User: The target is a T6SS amidase immunity protein of the Tai4 family from Pluralibacter gergoviae: MGAKIIHRYYIFMLMIVSLSAAAKVLPETSSFTQQQIFTHWVENRCIGKITADKALVSDANASAAAWLEVSSLPVEVFEKADAAIDKGLKEPLTGSTHYSYNVLKCTLIAQSRDIQHLYSQ

The starting nanobody is: QVQLQESGGGLVQAGGSLRLSCAASGNTSGIKWMGWYRQAPGKEREFVAGIRGGRIEYADSVKGRFTISRDNAKNTVYLQMNSLKPEDTAVYYCAALDFAGFLFYWGQGTQVTVSS

Predicted structure:
């Protein structure tokens, strides 16, 4: 009788421990490469420039600031990148007439040669 | 809102030294980067030096002659300028960067004149 009761307590205790160990966390910004950090700054900074929604502007700017916090690049590089984002946003996208695609445009700008050259200098 | 006040500019002979100071006041808690720019007459403003945390950057034209430092307790950045040359003659501007919104704050500028 005592051995069966102890066995049931072990099973219950193991199941409780297993459930509590399943937590998942997002990766930290500091775990990315410096090139990825720079690219993500460009993306978030660009998103903050393409919308009139104050909450999204604020969040995009705060998100860009978080990437800048973990960057080792000189601030001068980010100044040049900020100007290059503005230049890129003036360029038209070819193709669609149904959507503005400004979110896609920000991704393309961040991956562009002009932007990635600023990282490698 | 942040205000920047430069001091220490003036006239000096070539080969001489000057020390610039820039005190930040107002809501400085978000200021992570401070630096110096300069603008000579008829030229574009150019980067000189910047500091954030333990990271320091210099323009190539001033490496080995200029030293930037920061006193976090005083919210003050310094530029020690040694071996000054006539081409260093410019208005020197202190800058501070708020990372949120990538917003620069500027001082009024201080004149540095290096005579030959």

Where do they meet?

Reply: On a mostly helical patch. With each chain numbered sequentially, binder Phe99 lies against target Ala65, Leu68 and Glu69, while binder Phe102 nestles among target Trp41, Arg45, Leu68, Phe78, Glu79 and Asp82. CDR2 meets the target loop from Ser71 to Pro74. All structures and binding outcomes here are computed, not measured.

User: Describe the binding consequence of A100V/G101L.

Reply: Improvement, as predicted. In CDR3, Ala100 only grazes target Asn61 and Ala65, whereas the larger Val100 rests against Asn61 and Ala62. That may outweigh two lost hydrogen bonds, from the binder's Gly101 backbone and Tyr37 to target Arg45 and Glu79. This variant becomes the parent.

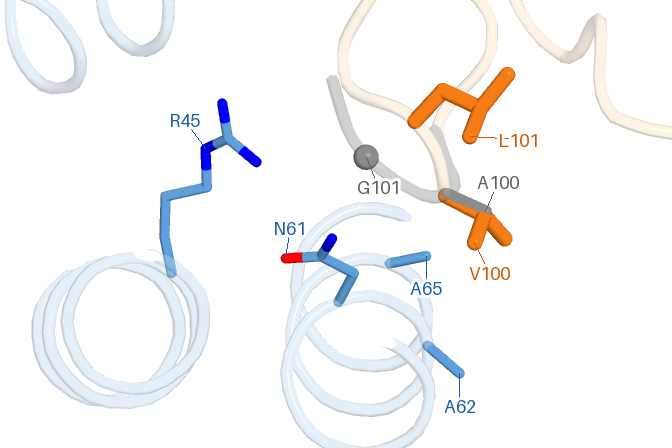
A100V/G101L, with old side chains gray, new ones orange, and target Arg45, Asn61, Ala62 and Ala65 blue. Dashes in these pictures mark polar contacts in a single prediction; the text follows the consensus of the predictions, so the two can differ.

User: Is F99A/L101Q something I'd regret ordering?

Reply: Probably; predicted binding gets far worse. Ala99 reaches only target Ala65, and binder Leu97 and Phe102 lose target Val75 and Leu68 respectively, suggesting the ring also supports its neighbors. Gln101, like leucine, just brushes target Arg45.

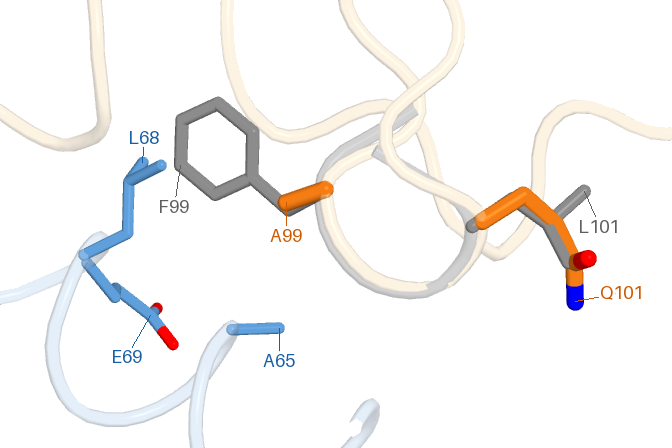
F99A/L101Q beside target Ala65, Leu68 and Glu69.

User: Does F99W/F104H improve binding?

Reply: No, modeled binding is much weaker. Trp99 touches target Ala65, Leu68 and Val75 and hydrogen-bonds to Glu69. His104, also in CDR3, bonds to target Glu79 but leaves Val75. The new bonds may not repay the disturbed nonpolar packing.

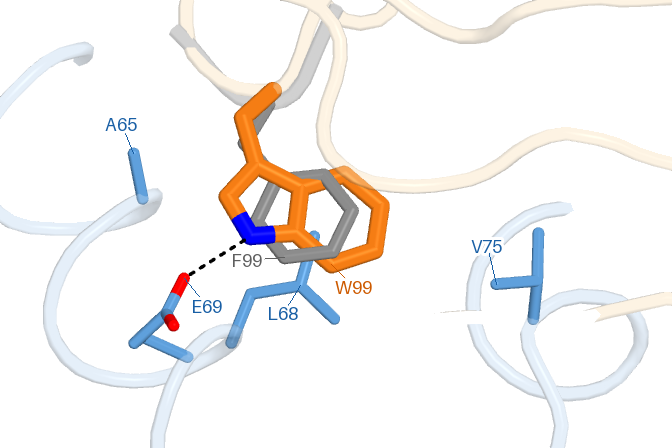
F99W with target Ala65, Leu68, Glu69 and Val75.

User: Would G30N/R52K be a step backward?

Reply: No, a predicted step forward. In CDR2, Lys52 keeps arginine's hydrogen bonds to the target backbone at Leu68 and Ser71 but drops Leu73. CDR1 position 30 makes no lasting contact either way. The contacts don't explain the gain, but both mutations join the parent.

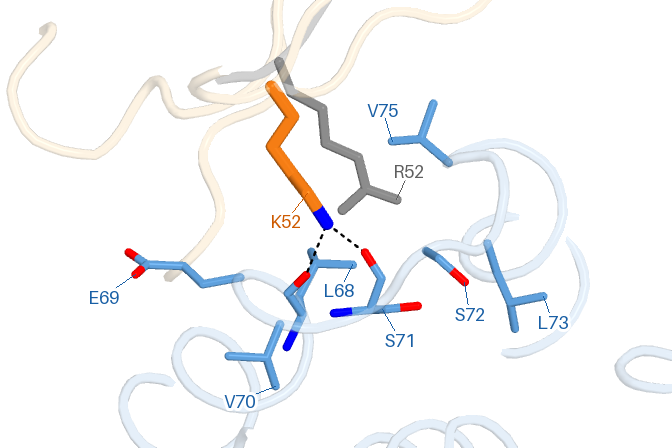
R52K near target Leu68, Ser71 and Leu73.

User: What would you expect from L97S/F99L?

Reply: Expect much weaker binding. In CDR3, small, polar Ser97 loses leucine's contact with target Val75. Leu99 touches that valine instead of target Ala65, Leu68 and Glu69, probably leaving the helix poorly covered.

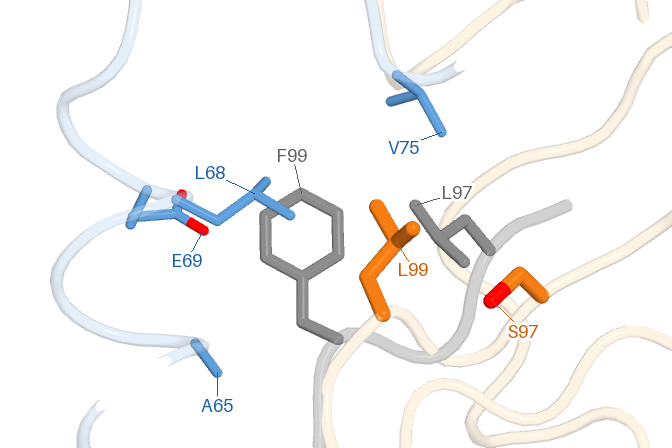
L97S/F99L with target Ala65, Leu68, Glu69 and Val75.

User: Hypothetically, would K52D/L101V make binding worse or better?

Reply: Worse, by prediction. Asp52 cannot donate lysine's hydrogen bonds to the target backbone at Leu68 and Ser71. Binder Arg55 takes them over, apparently without fully compensating. Val101 still only skims target Arg45.

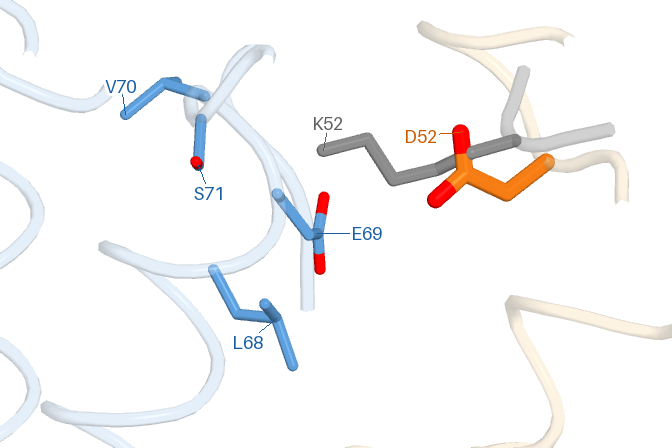
K52D beside target Leu68 through Ser71.

User: What does K32F/F99L do to binding?

Reply: Decline, and a large one in the model. Phe32 in CDR1 forfeits lysine's salt bridge to target Glu69. Leu99 keeps target Ala65 and Leu68 but also lets go of Glu69, so both mutations may contribute.

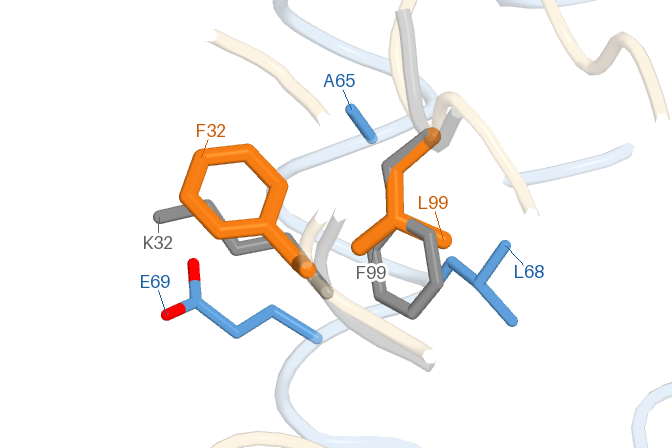
K32F/F99L near target Ala65, Leu68 and Glu69.

User: Would I regret ordering F99H/L101I?

Reply: Probably; computed binding falls sharply. Smaller and more polar than phenylalanine, His99 retains only target Leu68. Ile101 adds a backbone hydrogen bond to target Arg45, seemingly too little to offset that.

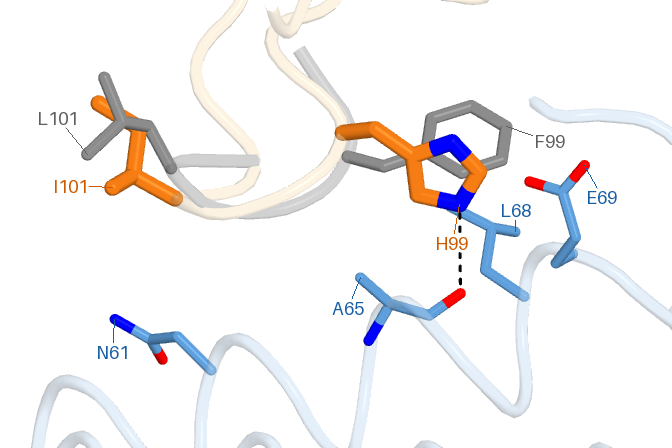
F99H/L101I with target Asn61, Ala65, Leu68 and Glu69.

User: Does W33M/F99I improve binding?

Reply: No, it is predicted to be far worse. Met33 in CDR1 keeps tryptophan's contact with target Val75 and adds Leu68, while Ile99 keeps all of phenylalanine's partners. The contacts don't account for this, though flat rings may fit more closely.

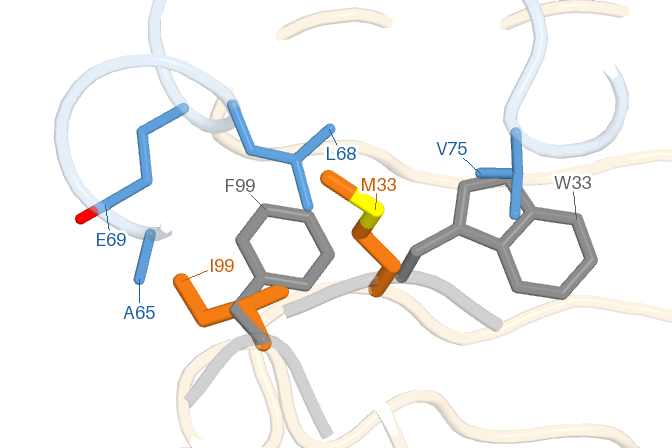
W33M/F99I beside target Ala65, Leu68, Glu69 and Val75.

User: Would E57M/F99R be a step backward?

Reply: Yes, modeled binding worsens greatly. Met57 in CDR2 rests on target Pro74 as glutamate does. Arg99 forms a salt bridge with target Glu69, but both it and binder Phe102 lose target Leu68. Charge pairing seems a poor substitute for covering that leucine.

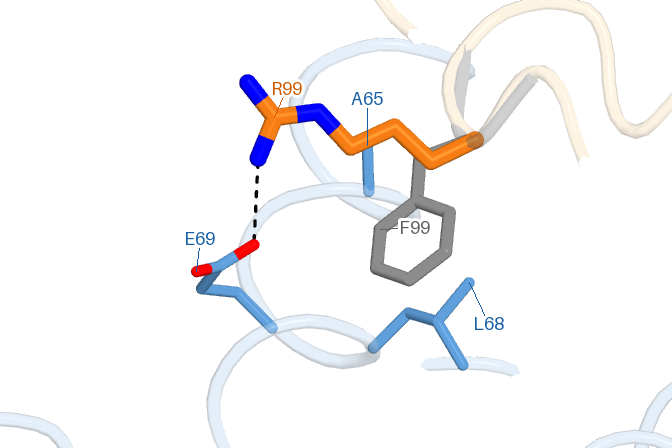
F99R near target Ala65, Leu68 and Glu69.

User: What would you expect from L101A/F104H?

Reply: Expect weaker binding, likely. Ala101, like leucine, hardly meets target Arg45. His104 again trades target Val75 for a hydrogen bond to Glu79, suggesting the hydrophobic contact is worth more.

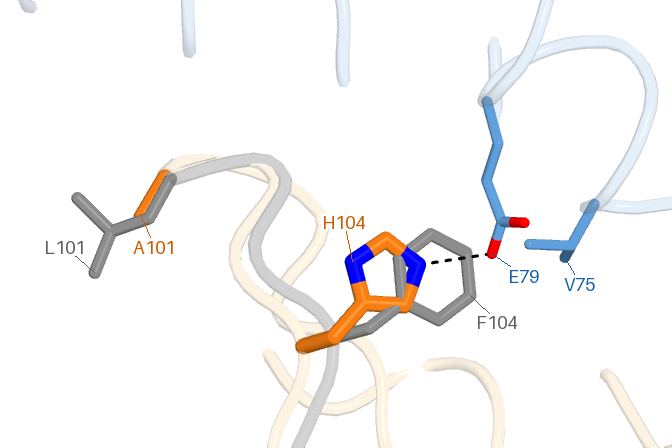
L101A/F104H with target Val75 and Glu79.

User: Would R55H/L97Y make binding worse or better?

Reply: Worse, the model predicts. His55 in CDR2 loosens arginine's contact with target Ser72. Tyr97 keeps target Val75 and adds Leu68, but binder Phe102 shifts from target Leu68 and Phe78 toward Asn61 and Ala64, possibly crowded by the tyrosine.

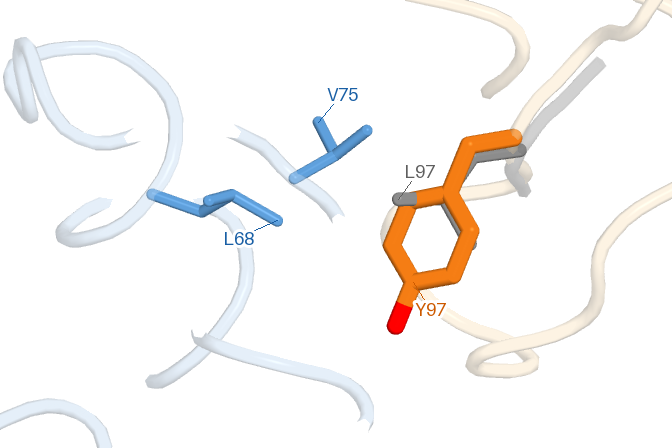
L97Y beside target Leu68 and Val75.

User: Give me a verdict on F99M/F102V.

Reply: Decline, predicted to be steep. No reliable bound arrangement emerges, so the new contacts are unknown. Removing both rings plausibly strips away the interface's hydrophobic core.

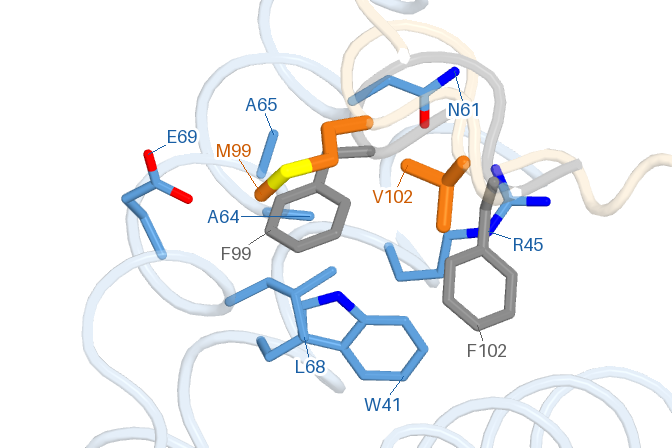
F99M/F102V near target Trp41, Arg45, Ala65, Leu68 and Glu69.

User: Is K52R/L101G an order I'd regret?

Reply: Probably; predicted binding gets worse. These reversions restore hydrogen bonds from Arg52 to the target's Leu73 backbone and from the Gly101 backbone to target Arg45. Those gains leave the decline unexplained, although glycine may make CDR3 too flexible.

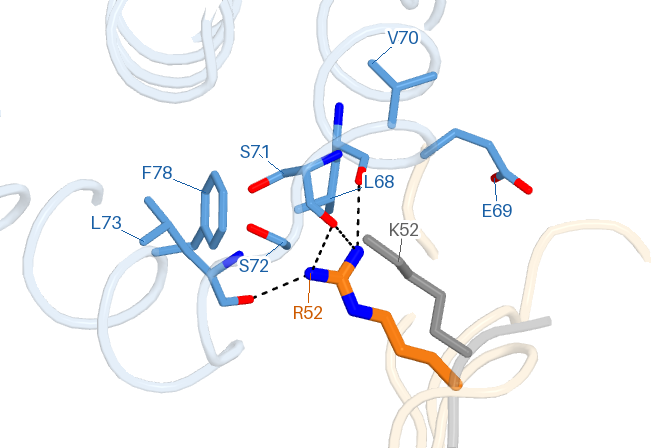
K52R with target Leu68, Ser71 and Leu73.

User: Does E57Y/L103R improve binding?

Reply: Yes, in the prediction. Where Glu57 touches target Pro74, Tyr57 lies against target Ser72 and hydrogen-bonds to its backbone, a dual role that suits a ring bearing a hydroxyl. CDR3 position 103 has no stable contact before or after, though an indirect contribution is possible. Both mutations carry forward.

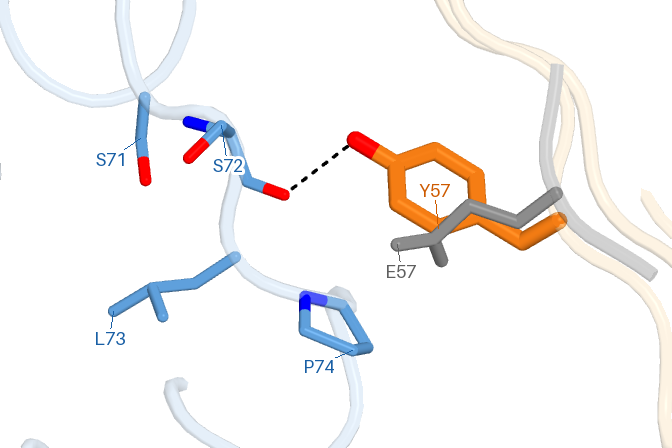
E57Y beside target Ser71 through Pro74.

User: Would V100I/L101R be a step backward?

Reply: No, predicted binding more or less stands still. Ile100 keeps target Ala62 but loses Asn61. Arg101 only grazes target Arg45, which binder Phe102 no longer touches. This edge seems tolerant, and the parent stays.

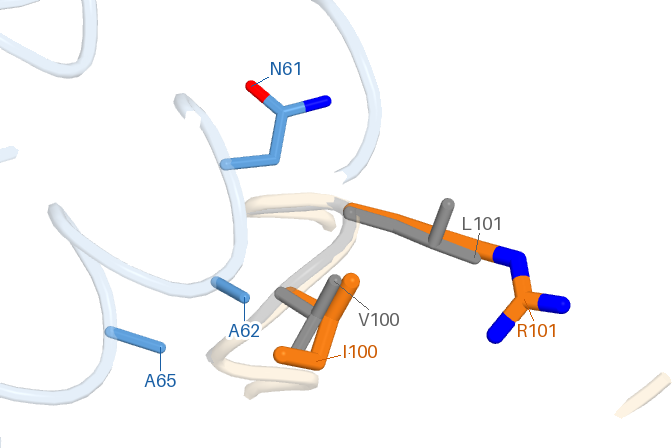
V100I/L101R near target Asn61, Ala62 and Ala65.

User: Which design comes out best?

Reply: The one carrying G30N/R52K/E57Y/A100V/G101L/L103R, with a confidently modeled interface and far better predicted binding than the start: QVQLQESGGGLVQAGGSLRLSCAASGNTSNIKWMGWYRQAPGKEREFVAGIKGGRIYYADSVKGRFTISRDNAKNTVYLQMNSLKPEDTAVYYCAALDFVLFRFYWGQGTQVTVSS

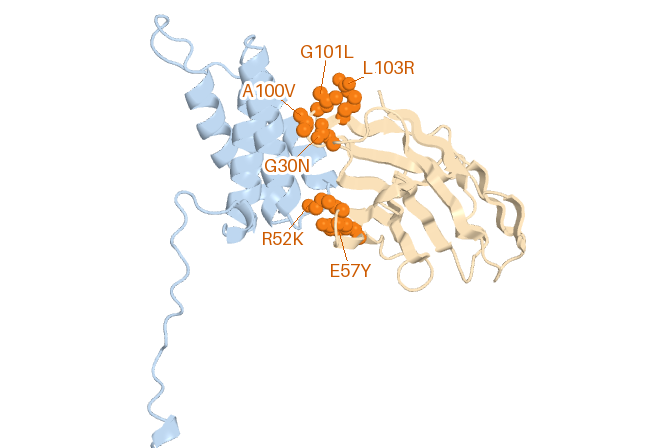
The final complex, with the target pale blue, the binder pale orange and changed side chains as orange spheres.

User: What does this target want from a binder?

Reply: The predictions favor a hydrophobic CDR3 core: Phe99 and Phe102 around target Leu68, with Leu97 and Phe104 joining CDR1's Trp33 on target Val75. Every variant replacing Phe99 fares far worse, although each carries a second mutation.

Around that core, they favor binder Lys32 pairing with target Glu69, the donors Lys52 and Tyr57 bonding to target backbone, Arg55 against target Ser72, and a branched nonpolar residue at 100. Binder position 101 appears more permissive.

They argue against shrinking the core rings or swapping them for polar groups, an acid at binder position 52, and serine or tyrosine at 97, though paired mutations leave individual blame uncertain.